# Substitutions at the interface of a minibinder for TsaE

The target was the tRNA threonylcarbamoyladenosine biosynthesis protein TsaE from Asticcacaulis.

Target sequence: MTFSESDDCFLADDGATAEWGAWLATQLKAGDVVYLLGDLGAGKSTLARGLIRALTTPDEDVPSPTFTIVQTYEGRDFDIAHFDLYRLTDPEEVHEIGLFELADTHLCLIEWPQRLGHFAFDAPWIVRLKEEAAGRRVTLERPVA

Starting minibinder sequence: QSEEDEREFREAEELHLRTQRRILRRLARLLRRLKAAGGDDPELKREIRRAFRRLRRVAREFEAYKREYERRNAQ

The two are predicted to dock like this:
């Protein structure tokens, strides 16, 4: 059973979460924007790590970006920018930090996209993680054309 | 003391965030200039690569500092 056609599934642990992230990576390219939604501890960083390692190397160091606004990664086919906007208090700052400029050439993963306010992207991939029983549930909303 | 260590960390965090914002603002300007130049300016490409490397280095250095701070204050 593959994750390739499941937009709503249960993820039993961190391993499953990372594997789902790695599957999502196969669907993405430069210029795509992915919103990672979920409460603190819902597995967003684990998912992002699996995704980024699938596009770079299995041992890529992918720390949580909690105290940094963005981390960038050199991928095999395209580069990745992983944003954590939790500390962004003024949405106008998104223009100053180059989010839209990076989105032109990078795959952008955005944690806490709620901080974007009215600068939200038109057609993101939307990933939602929610705690469920002993694991978590992931849902995927694909961009609309 | 513990309060003094916490104050030092918060000051370092503020400096880190300001530094990162400065690098990102420069990177944003360089990317806009490269786009305006039609994407074919070797010197701008070099400056952009340099800015990306600095961004990664600054982030990793702060992560190392954060890990050391957490280690000291967990004991």
């Amino acid at each position: 059973m593959t994750f390739s056609e499941s937009d709503d599934c249960f993820l039993a642990d961190d391993g499953a979460t990372a594997e789902w992230g790695a599957w999502l990576a196969t669907q993405l390219k430069a210029g795509d924007v992915v919103y990672l939604l979920g409460d603190l501890g819902a597995g967003k960083s684990t998912l992002a790590r699996g995704l980024i390692r699938a596009l770079t190397t299995p041992d890529e160091d992918v720390p949580s970006p909690t105290f940094t606004i963005v981390q960038t990664y050199e991928g095999r086919d395209f580069d990745i920018a992983h944003f954590d906007l939790y500390r962004l208090t003024d949405p106008e700052e998104v223009h100053e930090i180059g989010l839209f400029e990076l989105a032109d050439t990078h795959l952008c993963l955005i944690e806490w996209p709620q901080r974007l306010g009215h600068f939200a992207f038109d057609a993101p991939w939307i990933v939602r993680l929610k705690e469920e029983a002993a694991g978590r549930r992931v849902t995927l909303e694909r961009p609309v054309a | 003391q513990s309060e003094e260590d916490e104050r030092e960390f918060r000051e370092a965090e503020e400096l880190h965030l300001r530094t990162q914002r400065r690098i990102l603002r420069r990177l944003a300007r360089l990317l806009r200039r490269l786009k305006a130049a039609g994407g074919d300016d070797p010197e701008l490409k070099r400056e952009i690569r340099r800015a990306f490397r600095r961004l990664r280095r600054v982030a990793r250095e702060f992560e190392a500092y954060k890990r050391e701070y957490e280690r000291r204050n967990a004991q």

All structures here, and the binding outcomes judged from them, were computed rather than measured.

## Polar contacts on the two helices

The first variant changed binder arginine 56 to proline in helix 2, where the arginine formed a salt bridge with target Glu60. The substitution made predicted binding far weaker, so the starting design remained the baseline, the best design so far. No reliable binding arrangement emerged. Proline cannot form the salt bridge and, lacking a backbone amide hydrogen, probably also disturbed the helix.

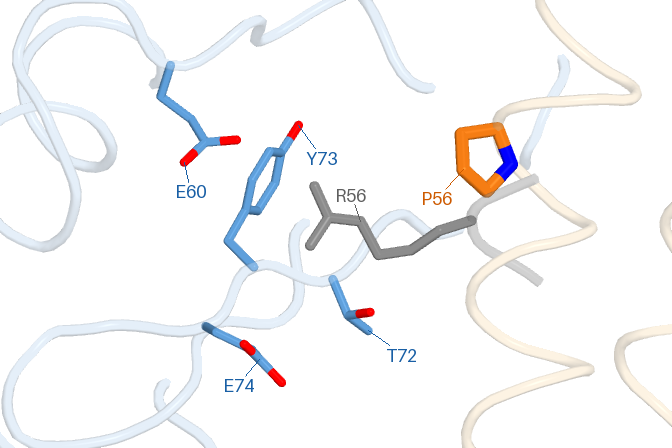
Arginine 56 to proline near target Glu60, Thr72 and Glu74, with the old side chain gray, the new one orange and target residues blue. Throughout, dashed lines are the polar contacts of just the one model drawn; the text counts only contacts that most of the models share.

Glutamine 20 to arginine was paired with arginine 60 to tyrosine. Gln20, in helix 1, lay against target Thr68 and Ile69 and hydrogen-bonded to the Ile69 backbone; binder Arg60 had no consistent partner. Of the two designs, the better predicted binder was by far the baseline. The variant could not be placed with confidence. A long, charged side chain may have fitted poorly at position 20, although neither substitution was tested alone.

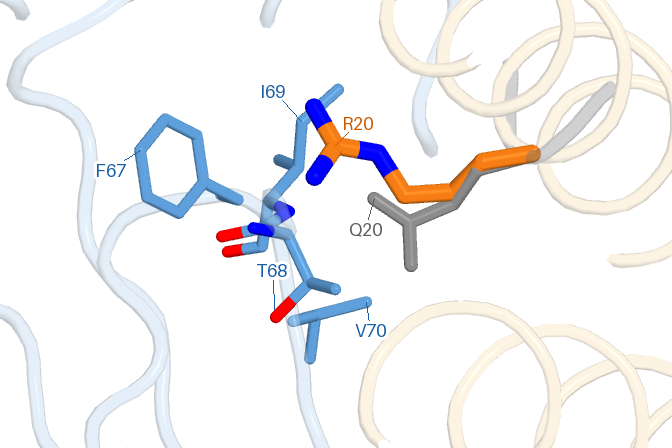
Glutamine 20 to arginine, overlaid on the earlier pose beside target Thr68 and Ile69.

Glutamate 13 to glutamine altered a helix 1 residue that rested on target Phe67 and formed a salt bridge with target Arg87. In silico, affinity improved over the baseline, and the substitution was kept. Gln13 retained the Phe67 contact without the salt bridge. Meanwhile binder Leu17 met Arg87, binder Arg21 hydrogen-bonded to the Arg87 backbone, and binder Arg25 paired with target Glu93. Giving up one ion pair may have let the helix settle better along its length.

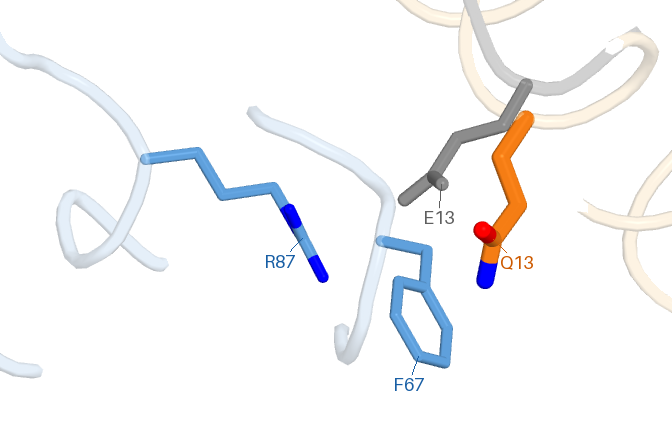
Glutamate 13 to glutamine beside target Phe67 and Arg87.

Two turns along the helix came arginine 21 to tyrosine. Besides bonding to the target's Arg87 backbone, Arg21 touched its Ile69 and formed a salt bridge with its Glu93. This substitution hurt predicted binding and was dropped. Tyr21 contacted target Ile69 and Ile97 and hydrogen-bonded to Glu93, but neither it nor binder Arg25 now made an ion pair there. The added packing apparently did not repay the loss of charge complementarity.

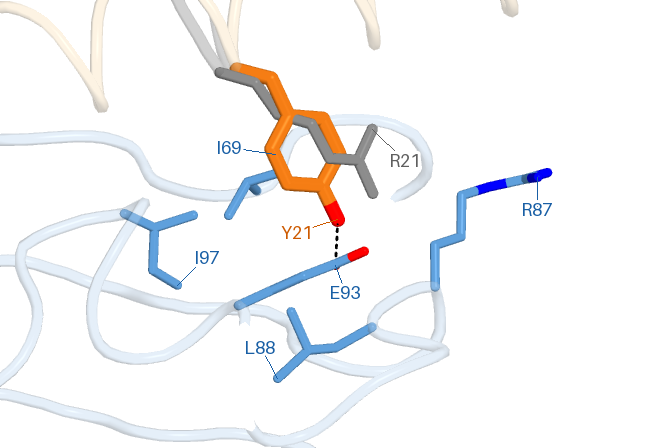
Arginine 21 to tyrosine among target Ile69, Arg87, Glu93 and Ile97.

## The target's loop and strand from Phe67 to Gln71

The next variant combined glutamine 13 to histidine with alanine 59 to asparagine. Gln13 lay on target Phe67, while Ala59, in helix 2, only grazed target Gln71. Modelled binding after these substitutions was improved, and both entered the baseline. His13 packed against target Phe67 and Arg87 and hydrogen-bonded to the Phe67 backbone. Asn59 bonded to Gln71 and the target's Val70 backbone, although binder Arg25 lost its bridge to Glu93. Both new residues plausibly helped by satisfying exposed backbone groups, but their shares could not be separated.

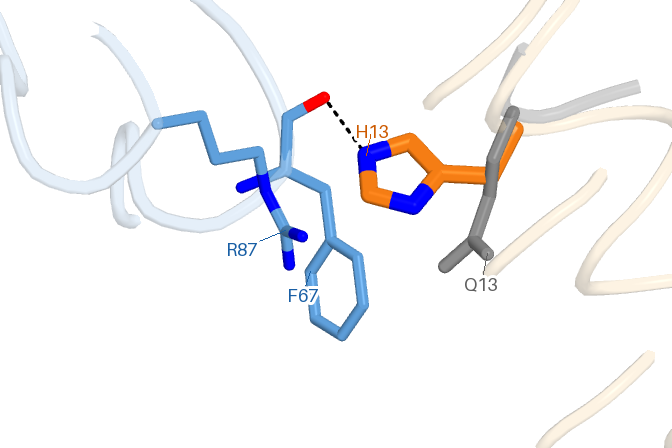
Glutamine 13 to histidine beside target Phe67 and Arg87.

Glutamine 20 to alanine, leucine 31 to methionine and glutamate 63 to valine came together. Gln20 had hydrogen-bonded to the backbone of target Ile69 and Val70, Leu31 had touched target Glu101, and Glu63 had touched target Pro63. The combination made predicted binding stronger and became the baseline. Ala20 scarcely reached Ile69, Met31 added target Leu102, and Val63 stayed on Pro63. Binder His16 and Asn59 now packed against target Thr68, while losing their hydrogen bonds to Thr68 and Gln71, respectively. Better nonpolar packing may have outweighed the lost bonds, though no single substitution could be credited.

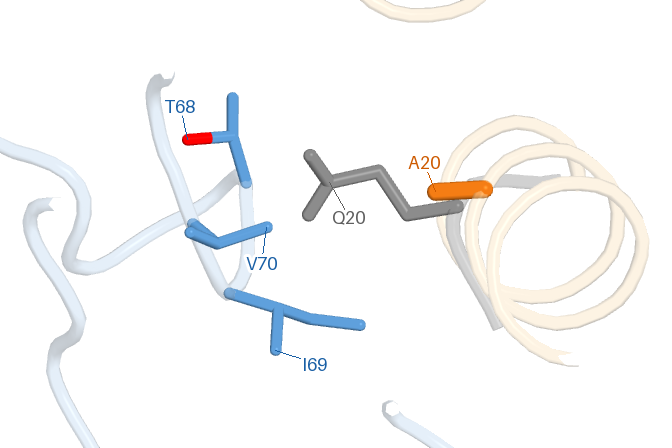
Glutamine 20 to alanine beside target Thr68, Ile69 and Val70.

Methionine 31 to arginine was tried with phenylalanine 62 to histidine. Met31 lay against target Glu101 and Leu102, and Phe62 brushed target Phe67 and Thr68. Between baseline and variant, the predictions strongly preferred the baseline. Arg31 hydrogen-bonded to target Thr105 but left Leu102, and His62 only skimmed Phe67. Binder Phe9 and His13 also lost their packing and backbone bond, respectively, to Phe67. Either substitution might have loosened the fit by making a hydrophobic position polar.

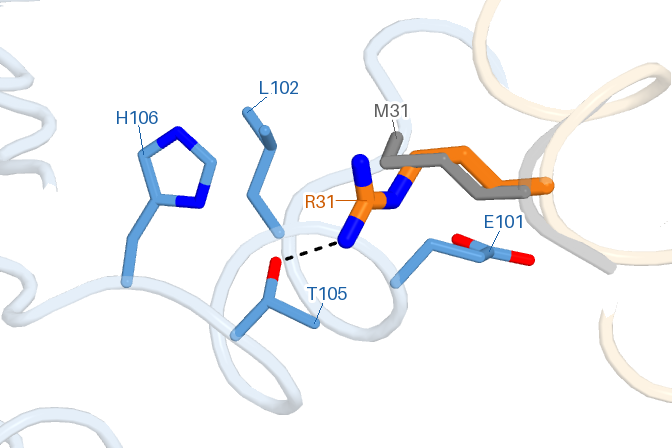
Methionine 31 to arginine near target Glu101, Leu102 and Thr105.

## The hydrophobic patch and its acidic neighbours

Another variant carried phenylalanine 9 to arginine, leucine 24 to glycine and arginine 67 to methionine. On the target, Phe9 had touched Phe67, Leu24 had covered Val70 and Ile97, and Arg67 had paired with Asp61. Computed affinity declined sharply relative to the baseline, with no dependable pose. Glycine removes hydrophobic bulk and destabilizes helices, making position 24 a reasonable suspect, but the other two contacts could also have mattered.

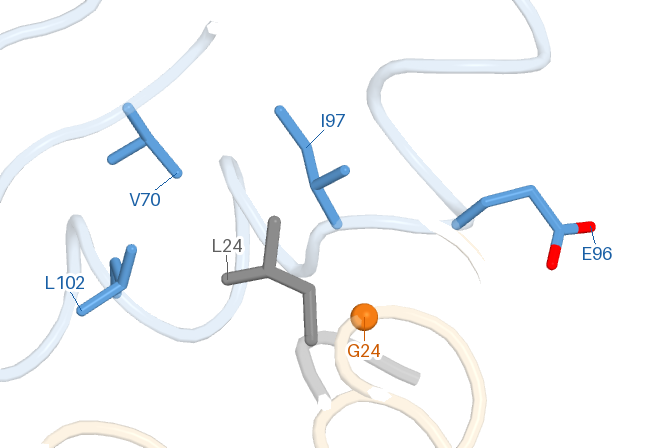
Leucine 24 to glycine facing target Val70, Ile97 and Leu102.

Arginine 25 to tyrosine, alanine 28 to tyrosine and leucine 55 to phenylalanine followed. Arg25 formed a salt bridge with target Glu96, Ala28 sat against target Glu101, and Leu55 lightly touched target Val70 and Thr72. Together the substitutions severely hurt predicted binding, leaving the binder's position uncertain. The three rings may have crowded the interface while also removing a useful charge.

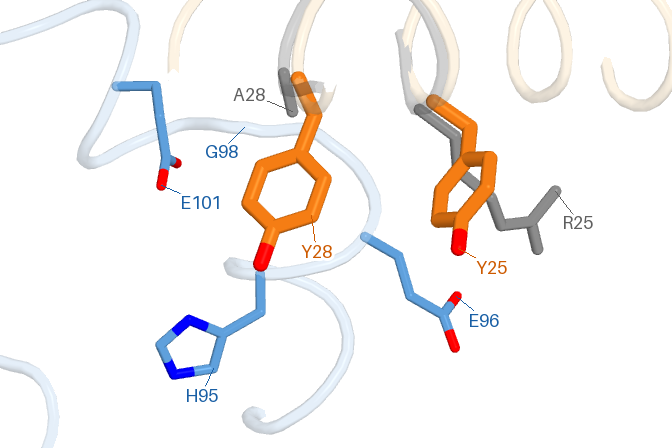
Alanine 28 to tyrosine and arginine 25 to tyrosine near target Glu96, Gly98 and Glu101.

Arginine 21 to glutamate was combined with leucine 55 to tyrosine and arginine 56 to aspartate. Arg21 paired with target Glu93, and Leu55 skirted the target strand. In this baseline, Arg56 hydrogen-bonded to target Thr72 and paired with target Glu74. Expected binding after these substitutions was greatly reduced, and no convincing complex formed. Both charge reversals put acids opposite target glutamates, so repulsion was a likely cause; the tyrosine's role was unresolved.

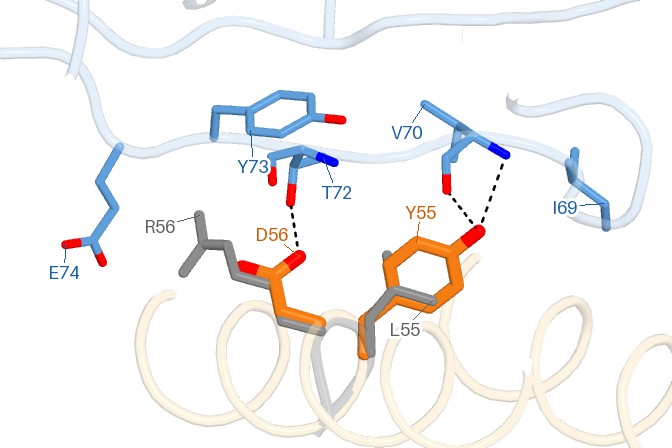
Arginine 56 to aspartate and leucine 55 to tyrosine beside target Val70, Thr72 and Glu74.

Alanine 28 to asparagine changed only the small helix 1 residue resting on target Glu101. It made predicted binding weaker, and the baseline stood. Asn28 gained a hydrogen bond to the backbone of target His95 but lost the Glu101 contact. A polar group must shed water to enter an interface, and here the new bond may not have covered that cost.

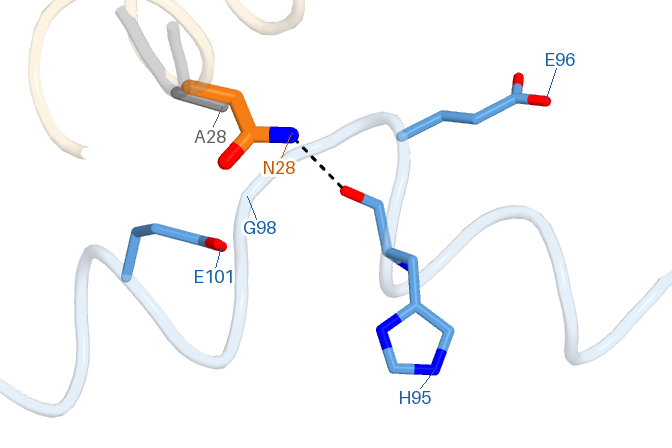
Alanine 28 to asparagine near target His95 and Glu101.

## The target strand and its flanking loops

Histidine 13 to glutamate, methionine 31 to leucine and asparagine 59 to alanine restored three starting residues. His13 and Asn59 had bonded to the target backbone at Phe67 and Val70, while Met31 touched target Glu101 and Leu102. The better modelled binder of the two was the baseline, by a wide margin. The variant found no well-defined pose. With binder Gln20 already gone, it lacked all the side chains that had bonded to this stretch of backbone, suggesting that Ala20 was acceptable only with anchors elsewhere.

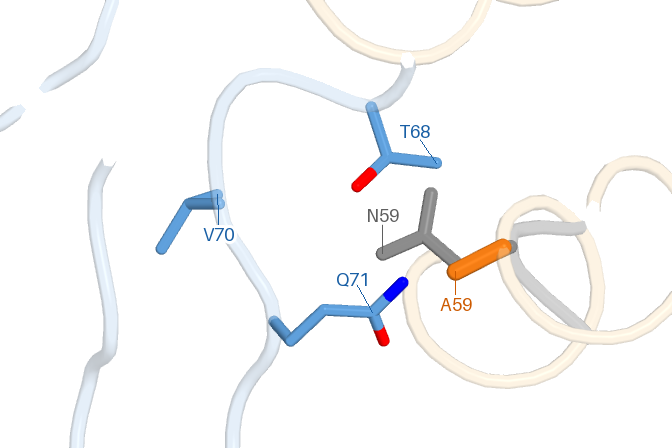
Asparagine 59 to alanine, overlaid on the earlier pose beside target Thr68, Val70 and Gln71.

Leucine 24 to lysine came with lysine 66 to arginine and arginine 67 to glutamine. Leu24 covered target Val70 and Ile97, Lys66 lay along target Phe67, and Arg67 paired with target Asp61. In silico, affinity fell far below the baseline, and the binder could not be reliably positioned. Burying a charge against hydrophobic residues was probably costly, though the helix 2 substitutions may have contributed.

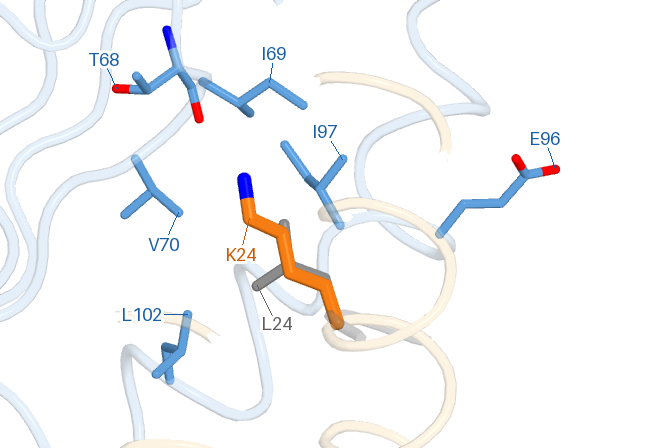
Leucine 24 to lysine, overlaid on the earlier pose near target Val70 and Ile97.

## The target-facing side of helix 1

Arginine 21 to isoleucine, arginine 25 to phenylalanine and lysine 35 to aspartate replaced the salt-bridge partners of target Glu93, Glu96 and Asp104, respectively. This set badly hurt predicted binding and yielded no trustworthy pose. The target's acidic helical surface seemed to need positive charge opposite it, although the result did not rank the individual bridges.

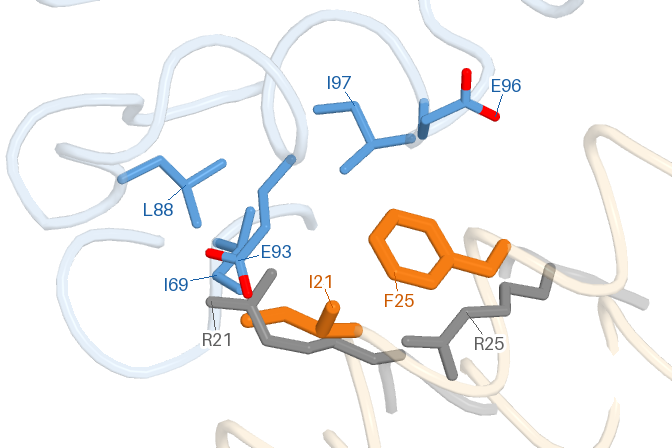
Arginine 21 to isoleucine and arginine 25 to phenylalanine near target Ile69, Glu93 and Glu96.

Histidine 16 to threonine accompanied leucine 24 to phenylalanine. His16 rested on target Thr68, and Leu24 on target Val70 and Ile97. Computed binding after the pair was much reduced, with no settled arrangement. Phenylalanine is hydrophobic, but its rigid ring may not have fitted the space leucine filled. Threonine, which branches close to the backbone, could also have weakened the helix.

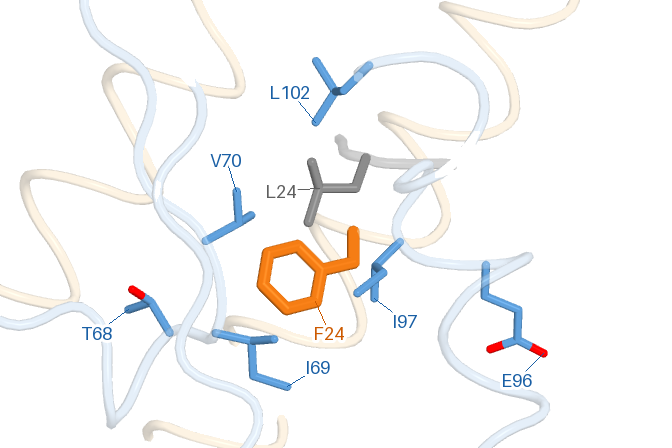
Leucine 24 to phenylalanine facing target Val70, Ile97 and Leu102.

## Where helix 2 met the strand and loop

Asparagine 59 to phenylalanine replaced a residue that touched target Thr68 and Gln71 and bonded to the target's Val70 backbone. The substitution made modelled binding far weaker, and no pose could be assigned with confidence. The ring could not supply that hydrogen bond and was probably too large for the site.

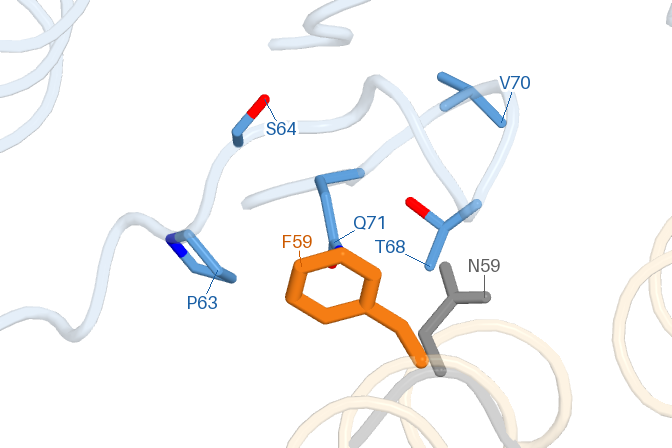
Asparagine 59 to phenylalanine, overlaid on the earlier pose near target Thr68, Val70 and Gln71.

Arginine 56 to threonine altered the residue that bonded to both the backbone and side chain of target Thr72 and paired with target Glu74. Of the two designs, the baseline was the better predicted binder. Thr56 kept only a glancing contact with Thr72. Arginine's reach and charge both appeared useful here.

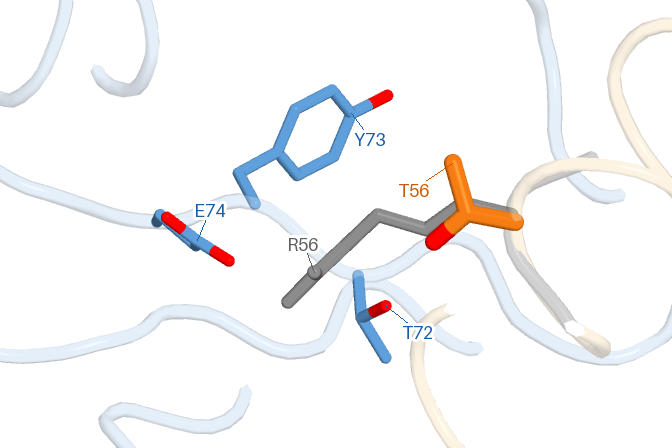
Arginine 56 to threonine beside target Thr72, Tyr73 and Glu74.

Phenylalanine 62 to tyrosine added a hydroxyl to a ring that brushed target Phe67 and Thr68. Computed affinity declined relative to the baseline. Tyr62 made the same faint contacts, while binder Phe9 lost its packing against Phe67. The contacts at position 62 did not explain the decline, which may have been indirect.

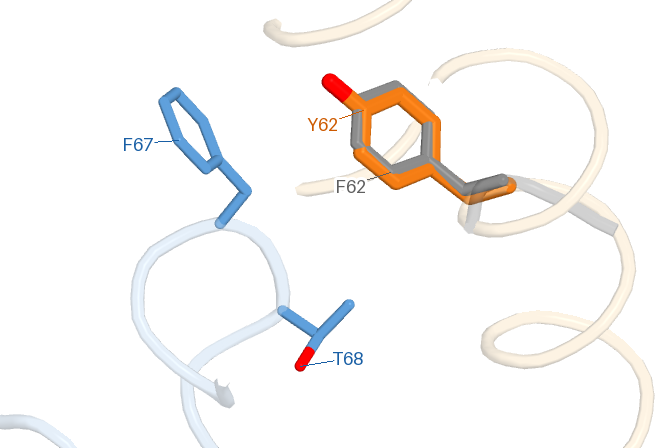
Phenylalanine 62 to tyrosine beside target Phe67 and Thr68.

Leucine 17 to tyrosine was paired with leucine 55 to glutamate. Leu17, in helix 1, lay on target Ile69, while Leu55 grazed target Val70 and Thr72. The pair greatly hurt predicted binding and was not kept. Tyr17 still touched Ile69 and Glu55 hydrogen-bonded to Thr72. Binder Arg21 gained a bridge to target Glu96 and binder Phe62 packed against target Phe67, but binder Asn59 lost target Gln71. These contacts did not account for so large a drop; placing a carboxylate near Val70 was one possible cause.

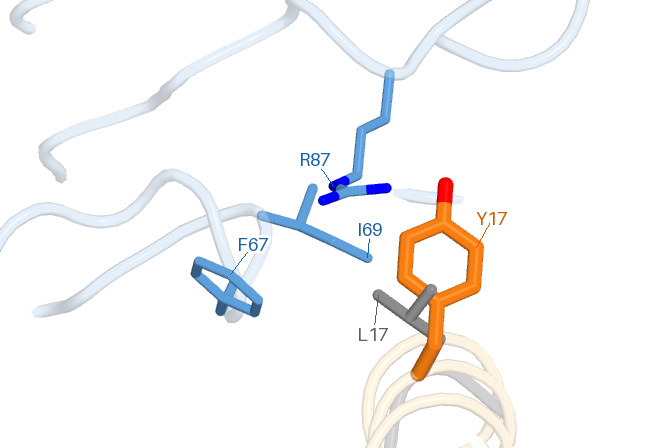
Leucine 17 to tyrosine near target Phe67, Ile69 and Arg87.

## The interface as a whole

The best design carried His13, Ala20, Met31, Asn59 and Val63 in place of the starting residues, and was predicted to bind far better than the start.

Final sequence: QSEEDEREFREAHELHLRTARRILRRLARLMRRLKAAGGDDPELKREIRRAFRRLRRVNREFVAYKREYERRNAQ

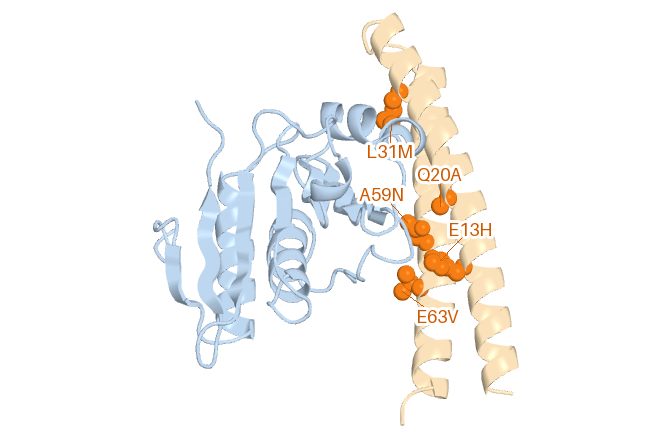
The whole final complex, with the target pale blue, the binder pale orange and side chains that differ from the start as orange spheres.

The predictions favored a binder that hydrogen-bonded to the target's backbone between Phe67 and Thr72, through histidine at position 13, asparagine at 59 and a long, positive arginine at 56. They also favored well-fitted hydrophobic side chains: Leu24 against target Val70 and Ile97, Leu17 against target Ile69, Phe9 against target Phe67, and Met31 and the unvaried Phe52 against target Leu102. Small alanines suited binder positions 20 and 28, and phenylalanine was preferred to tyrosine at 62. Around this core, binder Arg21, Arg25, Arg32, Lys35 and Arg67 supplied positive charge for target Glu93, Glu96, Glu101, Asp104 and Asp61.

Single substitutions gave the clearest support for Arg21, Ala28, Arg56, Asn59 and Phe62; the other preferences rested on combined substitutions or contacts alone. The predictions disfavored proline at binder position 56, removing or reversing positive charges opposite the target's acids, a bulky ring at 59, and larger residues at 28. Every variant that replaced Leu24 or Leu55 also fared far worse, though always alongside other substitutions.